The target was an ASCH domain-containing protein.

Target sequence: MTSPAGQQRPLRAFTVHQPYAWSIVHGTKNVENRTRNIAGQYRGLVAIHAGKTFDPTALDFVRDQGDHPPTEPALLRGHIIGVVELVDVTHHHPSSWALPDHLHLVLVNPRPLPTPLPYRGALGLWTPAADTAAAIHAQLRS

Starting antibody Fv, numbered sequentially along each chain: VH: QVQLVETGGGLVQPGGSLRLSCEASEIKIRLGDVTWVRQAPGKGLEWVSLISPGRGKLLSDSLKGRFTVSRDNSKNTMNLEMNSLRAGDTAVYYCARNIDEDNPAMDVWGQGTTVTVSS VL: AIQLTQSPSSLSASVGDRVTITCQATHDISDAINWYQQKPGKAPKLLIYDADDLYTGVPSRFSGSGFGTTFTFTISSLQPEDIATYFCHQTYRYPYIFGPGTKVEIK

Structure prediction before any mutation:
Amino acid sequence: MTSPAGQQRPLRAFTVHQPYAWSIVHGTKNVENRTRNIAGQYRGLVAIHAGKTFDPTALDFVRDQGDHPPTEPALLRGHIIGVVELVDVTHHHPSSWALPDHLHLVLVNPRPLPTPLPYRGALGLWTPAADTAAAIHAQLRS
Amino acid sequence: QVQLVETGGGLVQPGGSLRLSCEASEIKIRLGDVTWVRQAPGKGLEWVSLISPGRGKLLSDSLKGRFTVSRDNSKNTMNLEMNSLRAGDTAVYYCARNIDEDNPAMDVWGQGTTVTVSS
Amino acid sequence: AIQLTQSPSSLSASVGDRVTITCQATHDISDAINWYQQKPGKAPKLLIYDADDLYTGVPSRFSGSGFGTTFTFTISSLQPEDIATYFCHQTYRYPYIFGPGTKVEIK
Repeated sequence: MTSPAGQQRPLRAFTVHQPYAWSIVHGTKNVENRTRNIAGQYRGLVAIHAGKTFDPTALDFVRDQGDHPPTEPALLRGHIIGVVELVDVTHHHPSSWALPDHLHLVLVNPRPLPTPLPYRGALGLWTPAADTAAAIHAQLRS
Repeated sequence: QVQLVETGGGLVQPGGSLRLSCEASEIKIRLGDVTWVRQAPGKGLEWVSLISPGRGKLLSDSLKGRFTVSRDNSKNTMNLEMNSLRAGDTAVYYCARNIDEDNPAMDVWGQGTTVTVSS
Repeated sequence: AIQLTQSPSSLSASVGDRVTITCQATHDISDAINWYQQKPGKAPKLLIYDADDLYTGVPSRFSGSGFGTTFTFTISSLQPEDIATYFCHQTYRYPYIFGPGTKVEIK
């Protein structure tokens, strides 16, 4: 994704509880559910930040999707763990990951970072510091 | 504005049952994590249970088998069914809602409903 | 399981004093600590989340800090309306427990 005239937007990120973050990057999770449009008009690369919190209520749902994340102690928290491409925000995505009455951030092309980066998250769609964004891009070129 | 209201508290004998309800206004209860927290007289806060939009439920290990949490989306309520009540269950029961999907800190609280288990 | 302690269990201070409360976790919980105020007869009220983020509408005299196992909550200039019990709350790992509370009184 590029703007007209070839300019690049800054890399953005959002925070996801484990094990959902693992499922986006390593599993099959192709939709992120939000109650409001945190992305606005942004489309393009998004870093996936695994937040500090493990959501045990997610386990049955994740397993029902066919994903098998590592056990809780093996899941990274407080790290940027991969990137995806945010391609759409819609209400009625057919994915089995899509919850009713939510906006669906549609995610494609997951790429795990070979070396996840410790990083403190924030709410909504946020922007990593410039040096962190550069480190992410460098890992993706390898 | 956004409000949570607990009902269903009262006096009950040991071994009895009660059903607490938490009704939300100005928000859809099915769109966020909702939590029961209790506070015994003169004591601290104790997490009891949680229900999430994906229908996941968690219950404190010490209360499994006696308490059940559920959500009724048509009434916009979360319910706590309490069975085999004991004196140690005497408390004010609060419901609370998380900031949003990203953060389990609880920014909306009800005023609480009092359960007294007395022989 | 993660356990939390708070110190002191109670304190008395004068209006205008700086008040500091410590919460300690048995495990590294990153910055996954929140702070609540509870006035007598009222429900808890969120003041601080994620160790140092001030919740919307909370006066700036309240602050928090810490990472890992030791966290502090500070009232920079105690006001009469700050008489309350203050609880820390960890959200790193189930069960998401509360600390035992610190009662703050005015001399």

All structures were computed rather than measured, as was each judgement of whether a mutation raised, lowered or preserved binding.

When heavy-chain Asp102Gln was introduced into the starting design, the initial reference, predicted binding was essentially unchanged. In CDR-H3, the aspartate had formed a salt bridge with target Arg34 and hydrogen bonds with His17 and the Gly124 backbone. Glutamine gave up the salt bridge and the Gly124 bond, but packed against target Thr15, Val16, His17 and Arg34 and hydrogen-bonded to His17 and Glu32. The exchange appeared even, and the aspartate was retained.

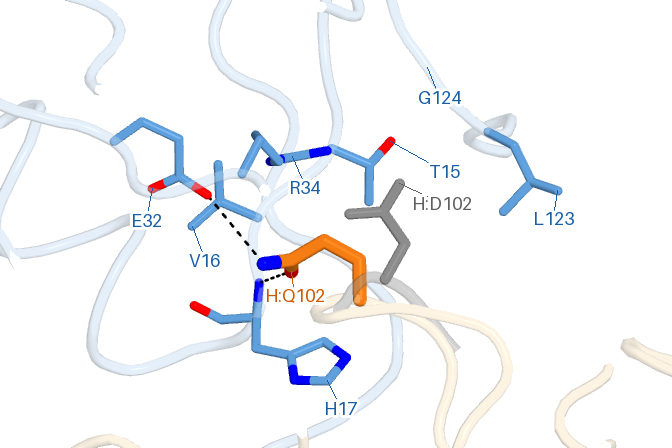
Heavy-chain Asp102Gln (old side chain gray, new orange) among target residues (blue) including His17, Glu32, Arg34 and Gly124. These views use one predicted model apiece and draw its polar contacts as dashes; only those that persist from model to model count as bonds in the text.

In terms of predicted binding, heavy-chain Arg30Ser was neither a gain nor a loss. The CDR-H1 arginine had packed against target Asp101 and formed a salt bridge with it, whereas serine made no lasting contact. Heavy-chain Lys28 took up a salt bridge to the same aspartate, which may have compensated. The reference stayed as it was.

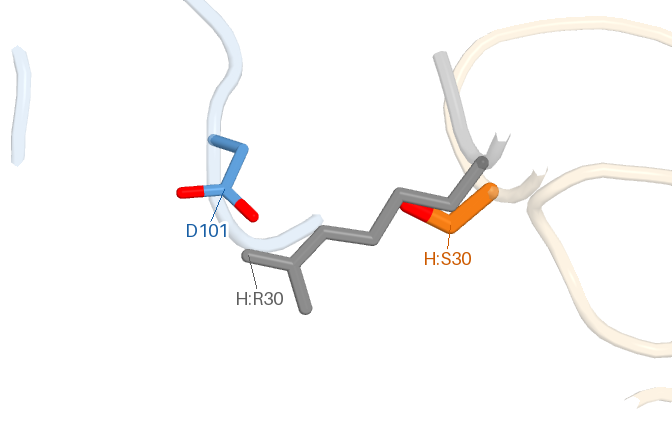
Heavy-chain Arg30Ser with target Asp101.

The complex bearing light-chain Asp50Leu was predicted to be looser than the reference. This CDR-L2 aspartate had packed and paired its charge with target Lys52, while its backbone hydrogen-bonded to Arg120. The mutant could not be placed reliably on the target, leaving the cause uncertain, and it was discarded.

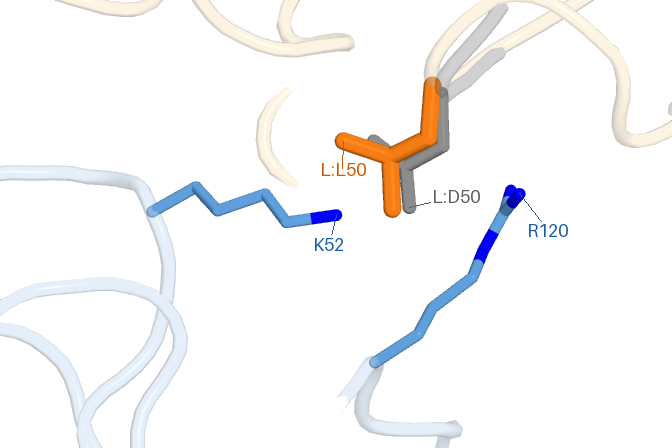
Light-chain Asp50Leu with target Lys52 and Arg120.

Carrying light-chain Asp50Gln, the binder was expected to bind worse than the reference. Glutamine is polar like aspartate, though longer and uncharged. It remained unclear what became of the contacts with target Lys52 and Arg120, as the modelled arrangement was again unreliable. Aspartate was kept.

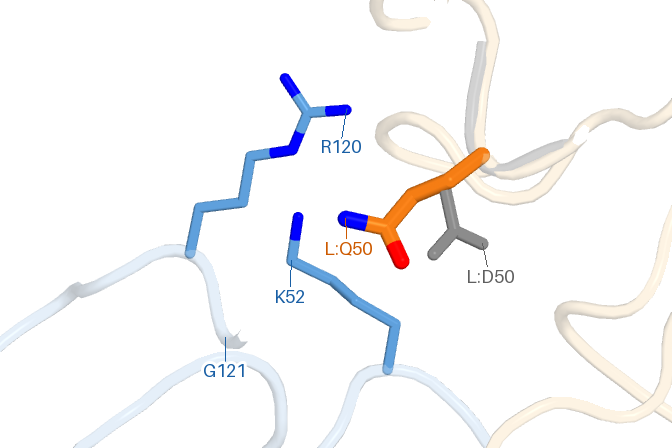
Light-chain Asp50Gln with target Lys52, Arg120 and Gly121.

As a result of heavy-chain Ala105Gly, predicted affinity was gained. Neither residue made a persistent target contact from this CDR-H3 position. Elsewhere, heavy-chain Lys28 formed a salt bridge with target Asp101, and heavy-chain Asp102 packed against target Leu123 while losing its backbone hydrogen bond to His17. The backbone freedom of glycine may have let the loop settle more favorably. This mutant became the reference.

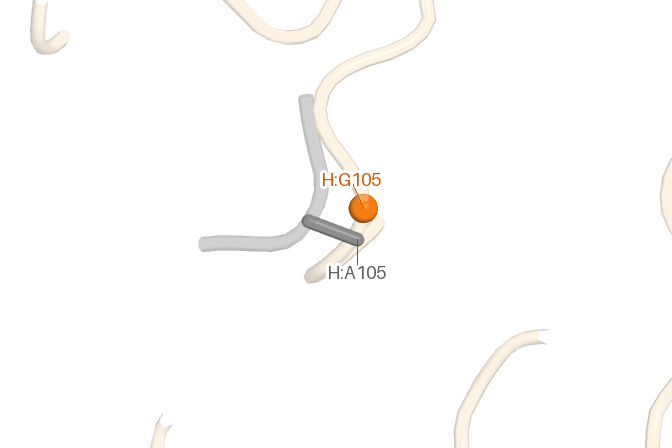
Heavy-chain Ala105Gly, with no target residue near enough to be drawn.

When light-chain Arg93Tyr was introduced into the new reference, predicted binding was greatly weakened. The CDR-L3 arginine had formed a salt bridge with target Glu72, despite lying near the positive Arg77. Tyrosine only grazed these residues. The charge pair was probably worth much more than any relief from repulsion, and arginine was retained.

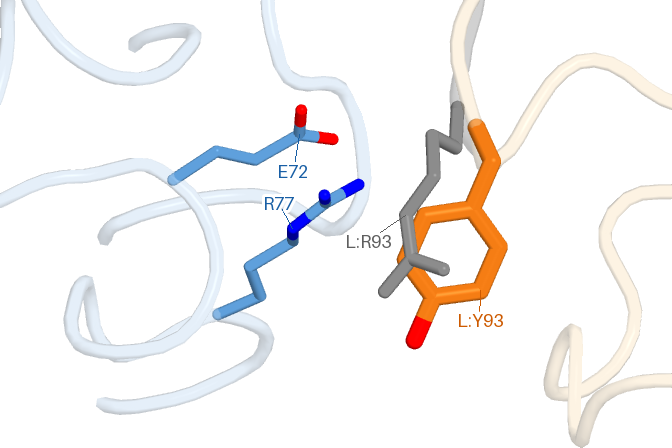
Light-chain Arg93Tyr with target Glu72 and Arg77.

In terms of computed binding, heavy-chain Leu50Trp was a step backward. The CDR-H2 leucine had scarcely reached target Thr57; tryptophan packed against it, but the binder shifted on the target. Heavy-chain Glu101 gained a backbone hydrogen bond to target His17, while heavy-chain Ser52 lost its hydrogen bond to Thr57, and heavy-chain Lys28 and Leu31 lost contacts with target Asp101. The bulky ring seemed to fit only at the expense of other interactions, and it was not adopted.

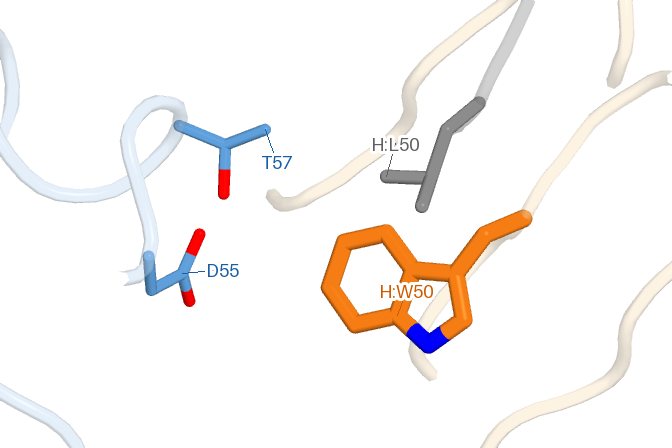
Heavy-chain Leu50Trp with target Asp55 and Thr57.

The complex bearing heavy-chain Pro53Ala was predicted to be about as tight as the reference. The CDR-H2 proline had lightly touched target Leu99 and His102, and alanine brushed only Leu99. With little contact at stake, the smaller residue apparently cost little. Proline stayed in place.

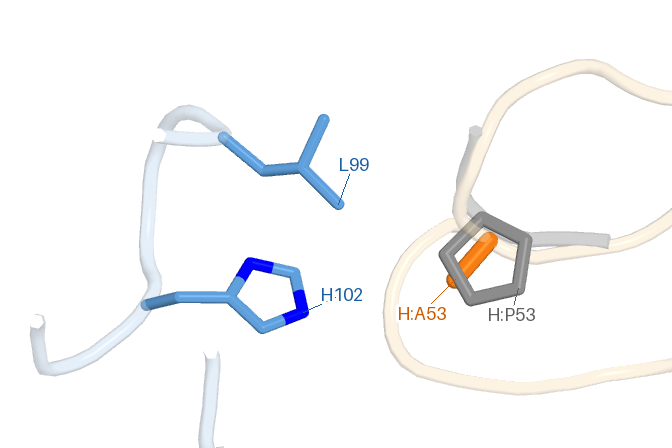
Heavy-chain Pro53Ala with target Leu99 and His102.

Carrying heavy-chain Glu101Asp, the binder was predicted to bind better than the reference. The CDR-H3 glutamate had packed against target Arg34 and Thr35 and hydrogen-bonded to the side chain and backbone of Thr35. Aspartate preserved these interactions and added a hydrogen bond from its own backbone to Thr35. New packing also joined heavy-chain Pro53 to target His102, heavy-chain Asp100 to target Arg36, and light-chain Ser30 to target Lys52. An acid shorter by one methylene may have drawn the loop closer. The mutation was carried forward.

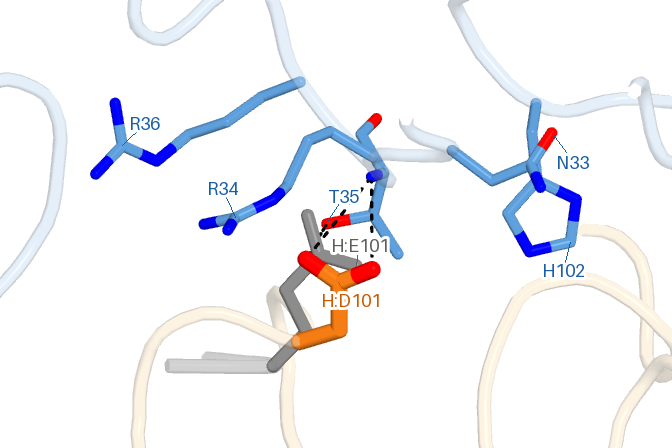
Heavy-chain Glu101Asp with target residues including Arg34, Thr35 and Arg36.

As a result of heavy-chain Asp33Tyr, computed affinity rose. The CDR-H1 aspartate had made no stable contact, whereas tyrosine packed against target Asp55 and hydrogen-bonded to it. A long side chain able to donate a hydrogen bond plausibly suited this acidic neighbor better than another acid did. The recently acquired packing of heavy-chain Pro53 and light-chain Ser30 was lost, as was the bond from the heavy-chain Asp101 backbone to target Thr35. This mutant became the reference.

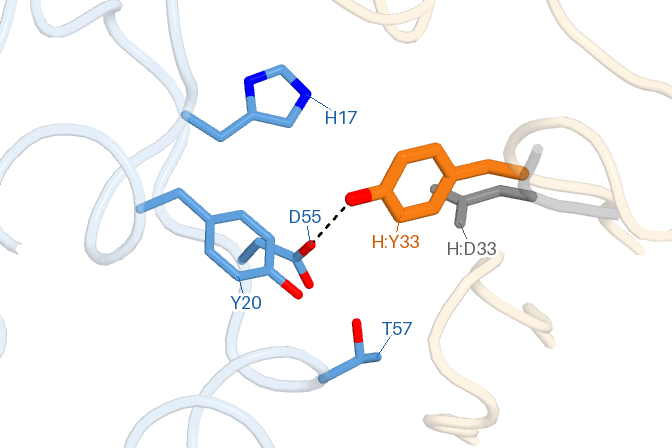
Heavy-chain Asp33Tyr with target His17, Tyr20, Asp55 and Thr57.

When heavy-chain Gly32His was introduced, modelled binding was weakened. The glycine had lain in slight contact with target Thr35 and His102, and histidine found no steady partner. Packing was also lost along CDR-H1, between heavy-chain Lys28, Arg30 and Leu31 and target Asp101, Pro100 and Thr35, respectively. Adding a side chain probably disturbed the shape of the loop, and glycine was kept.

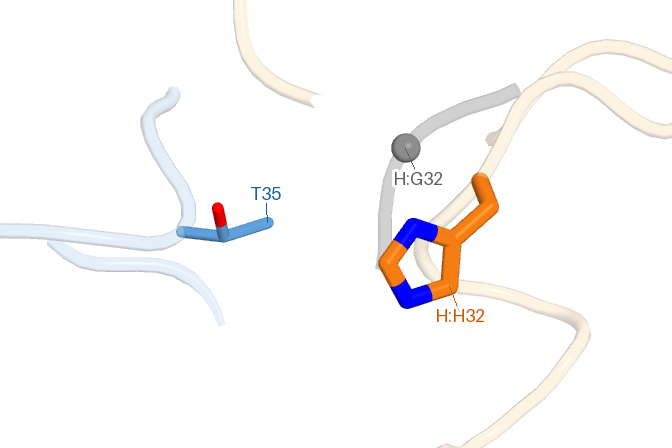
Heavy-chain Gly32His with target Thr35.

In terms of predicted binding, light-chain Tyr96His was a setback. The CDR-L3 tyrosine had hydrogen-bonded to the backbone of target Phe54. Histidine, although aromatic and capable of hydrogen bonding, made no lasting contact, perhaps because it was too short. Light-chain Tyr92 also stopped packing against target Lys52, as did heavy-chain Arg30 and Pro53 against target Pro100 and Leu99. The mutation was dropped.

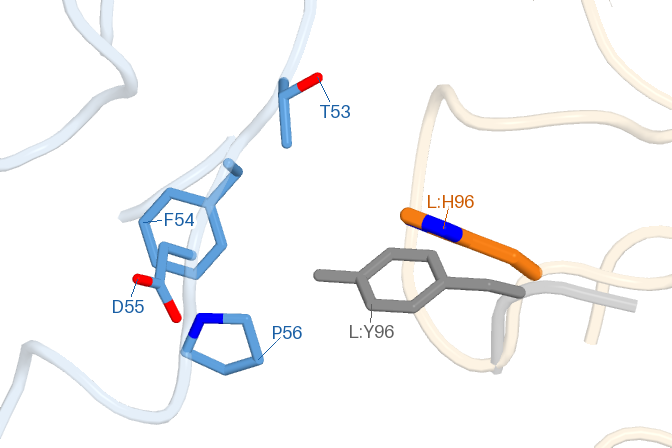
Light-chain Tyr96His with target Thr53, Phe54, Asp55 and Pro56.

The complex bearing light-chain Asp50Tyr was predicted to be about as stable as the reference. Tyrosine lost the salt bridge to target Lys52 but kept the packing there and the backbone hydrogen bond to Arg120. Light-chain Ser30 gained packing and a hydrogen bond with Lys52, while light-chain Ala32 and Tyr92 ceased to pack against it. Charge was therefore apparently dispensable here, and its removal alone could not readily explain the leucine and glutamine results. An aromatic face against the lysine may have substituted for it. The reference kept its aspartate.

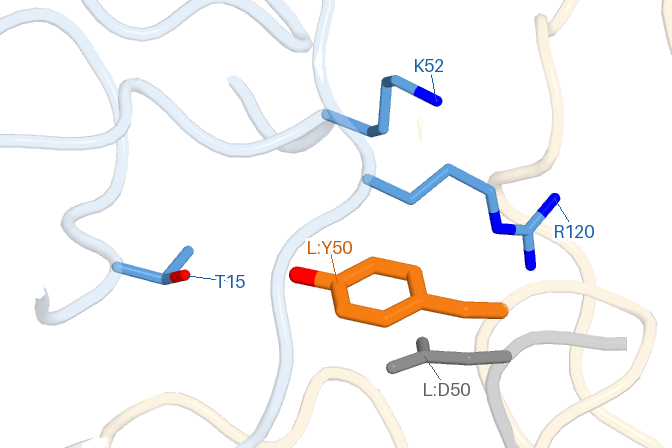
Light-chain Asp50Tyr with target Thr15, Lys52 and Arg120.

Carrying light-chain Tyr96Met, the binder was expected to bind less well than the reference. Methionine, which has no hydroxyl, lost the bond to the target Phe54 backbone and made no stable contact in its place. Heavy-chain Asp102 gained packing against target Thr15, but heavy-chain Lys28, Pro53 and Asp101 lost theirs against target Asp101, Leu99 and Thr35, respectively. Together with the histidine result, this suggested a need for both reach and a hydrogen-bond donor. Tyrosine was retained.

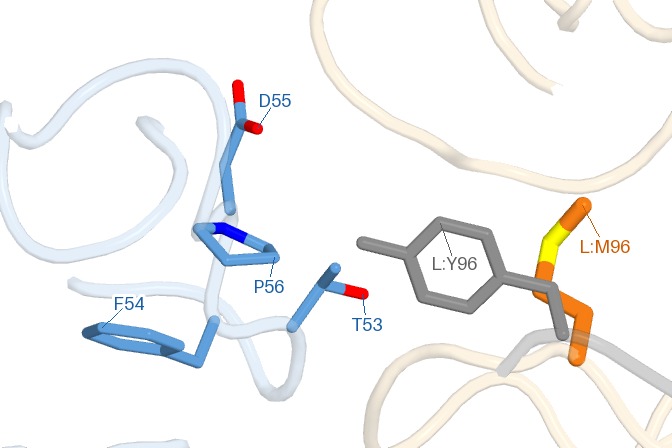
Light-chain Tyr96Met with target Thr53, Phe54, Asp55 and Pro56.

As a result of heavy-chain Gly32Glu, a great deal of predicted affinity was lost. Glutamate formed no persistent contact where glycine had skimmed target Thr35 and His102. Heavy-chain Leu50 gained packing against target Thr57, but heavy-chain Lys28, Arg30 and Pro53 lost theirs against target Asp101, Pro100 and Leu99. As with histidine, the loop seemed to accommodate a side chain poorly, and a negative charge in the region of target Asp101 may have added to the penalty. Glycine remained.

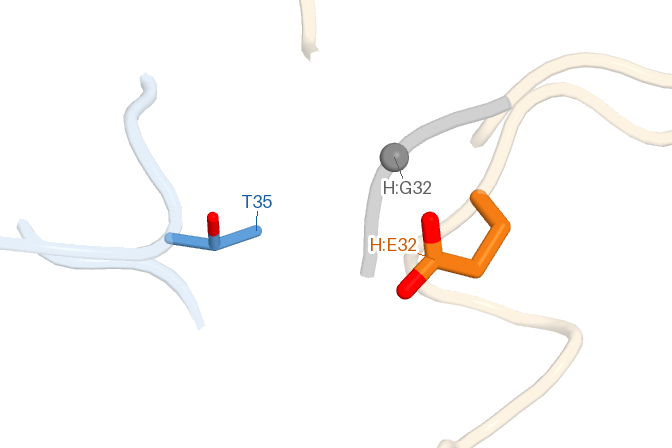
Heavy-chain Gly32Glu with target Thr35.

When light-chain Tyr94Gly was introduced, predicted binding was much the same. In the reference, this CDR-L3 tyrosine had only brushed target Pro56, and glycine similarly grazed Phe54 and Pro56. Light-chain Tyr96 gained packing against target Thr53, while heavy-chain Leu58 lost packing against Thr57. The ring apparently contributed little, but its removal offered no advantage and was not adopted.

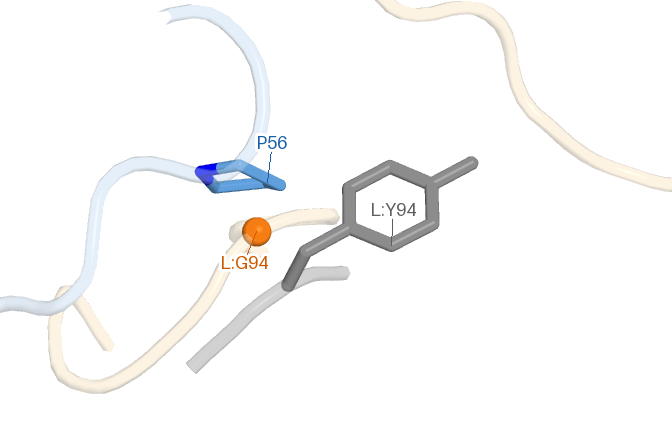
Light-chain Tyr94Gly with target Pro56.

The best design overall combined heavy-chain Ala105Gly, Glu101Asp and Asp33Tyr with the original light chain. It was predicted to bind far better than the starting design, and its interface was modelled with confidence.

Final sequence: VH: QVQLVETGGGLVQPGGSLRLSCEASEIKIRLGYVTWVRQAPGKGLEWVSLISPGRGKLLSDSLKGRFTVSRDNSKNTMNLEMNSLRAGDTAVYYCARNIDDDNPGMDVWGQGTTVTVSS VL: AIQLTQSPSSLSASVGDRVTITCQATHDISDAINWYQQKPGKAPKLLIYDADDLYTGVPSRFSGSGFGTTFTFTISSLQPEDIATYFCHQTYRYPYIFGPGTKVEIK

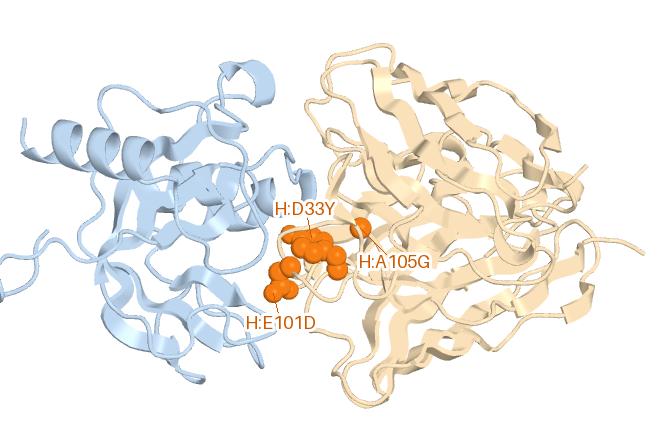
The final complex, with the target pale blue, the binder pale orange and side chains that differ from the start as orange spheres.

Taken together, the predictions favored a binder that complemented the target's charged patches and hydrogen-bonded to its exposed backbone. Acidic heavy-chain residues 100 to 102 met target Arg34, Thr35 and Arg36, with aspartate preferred to glutamate at 101 and glutamine tolerated at 102. Light-chain aspartates 31, 50, 52 and 53 lined target Lys52 and Arg120, although only position 50 was varied, and there tyrosine also served. The acidic sites of the target were met by light-chain Arg93 at Glu72, heavy-chain Tyr33 at Asp55, and heavy-chain Lys28 and Arg30 at Asp101, where the arginine was dispensable. Tyrosine was favored at light-chain 96, bonding to the target Phe54 backbone, and glycine at heavy-chain 32 and 105, probably for the sake of loop shape.

The lightly engaged heavy-chain 53 and light-chain 94 tolerated smaller residues. The predictions argued most strongly against glutamate at heavy-chain 32 and against exchanging the positive charge at light-chain 93 for tyrosine. They also disfavored histidine at heavy-chain 32, the bulk of tryptophan at heavy-chain 50, histidine or methionine at light-chain 96, and leucine or glutamine at light-chain 50.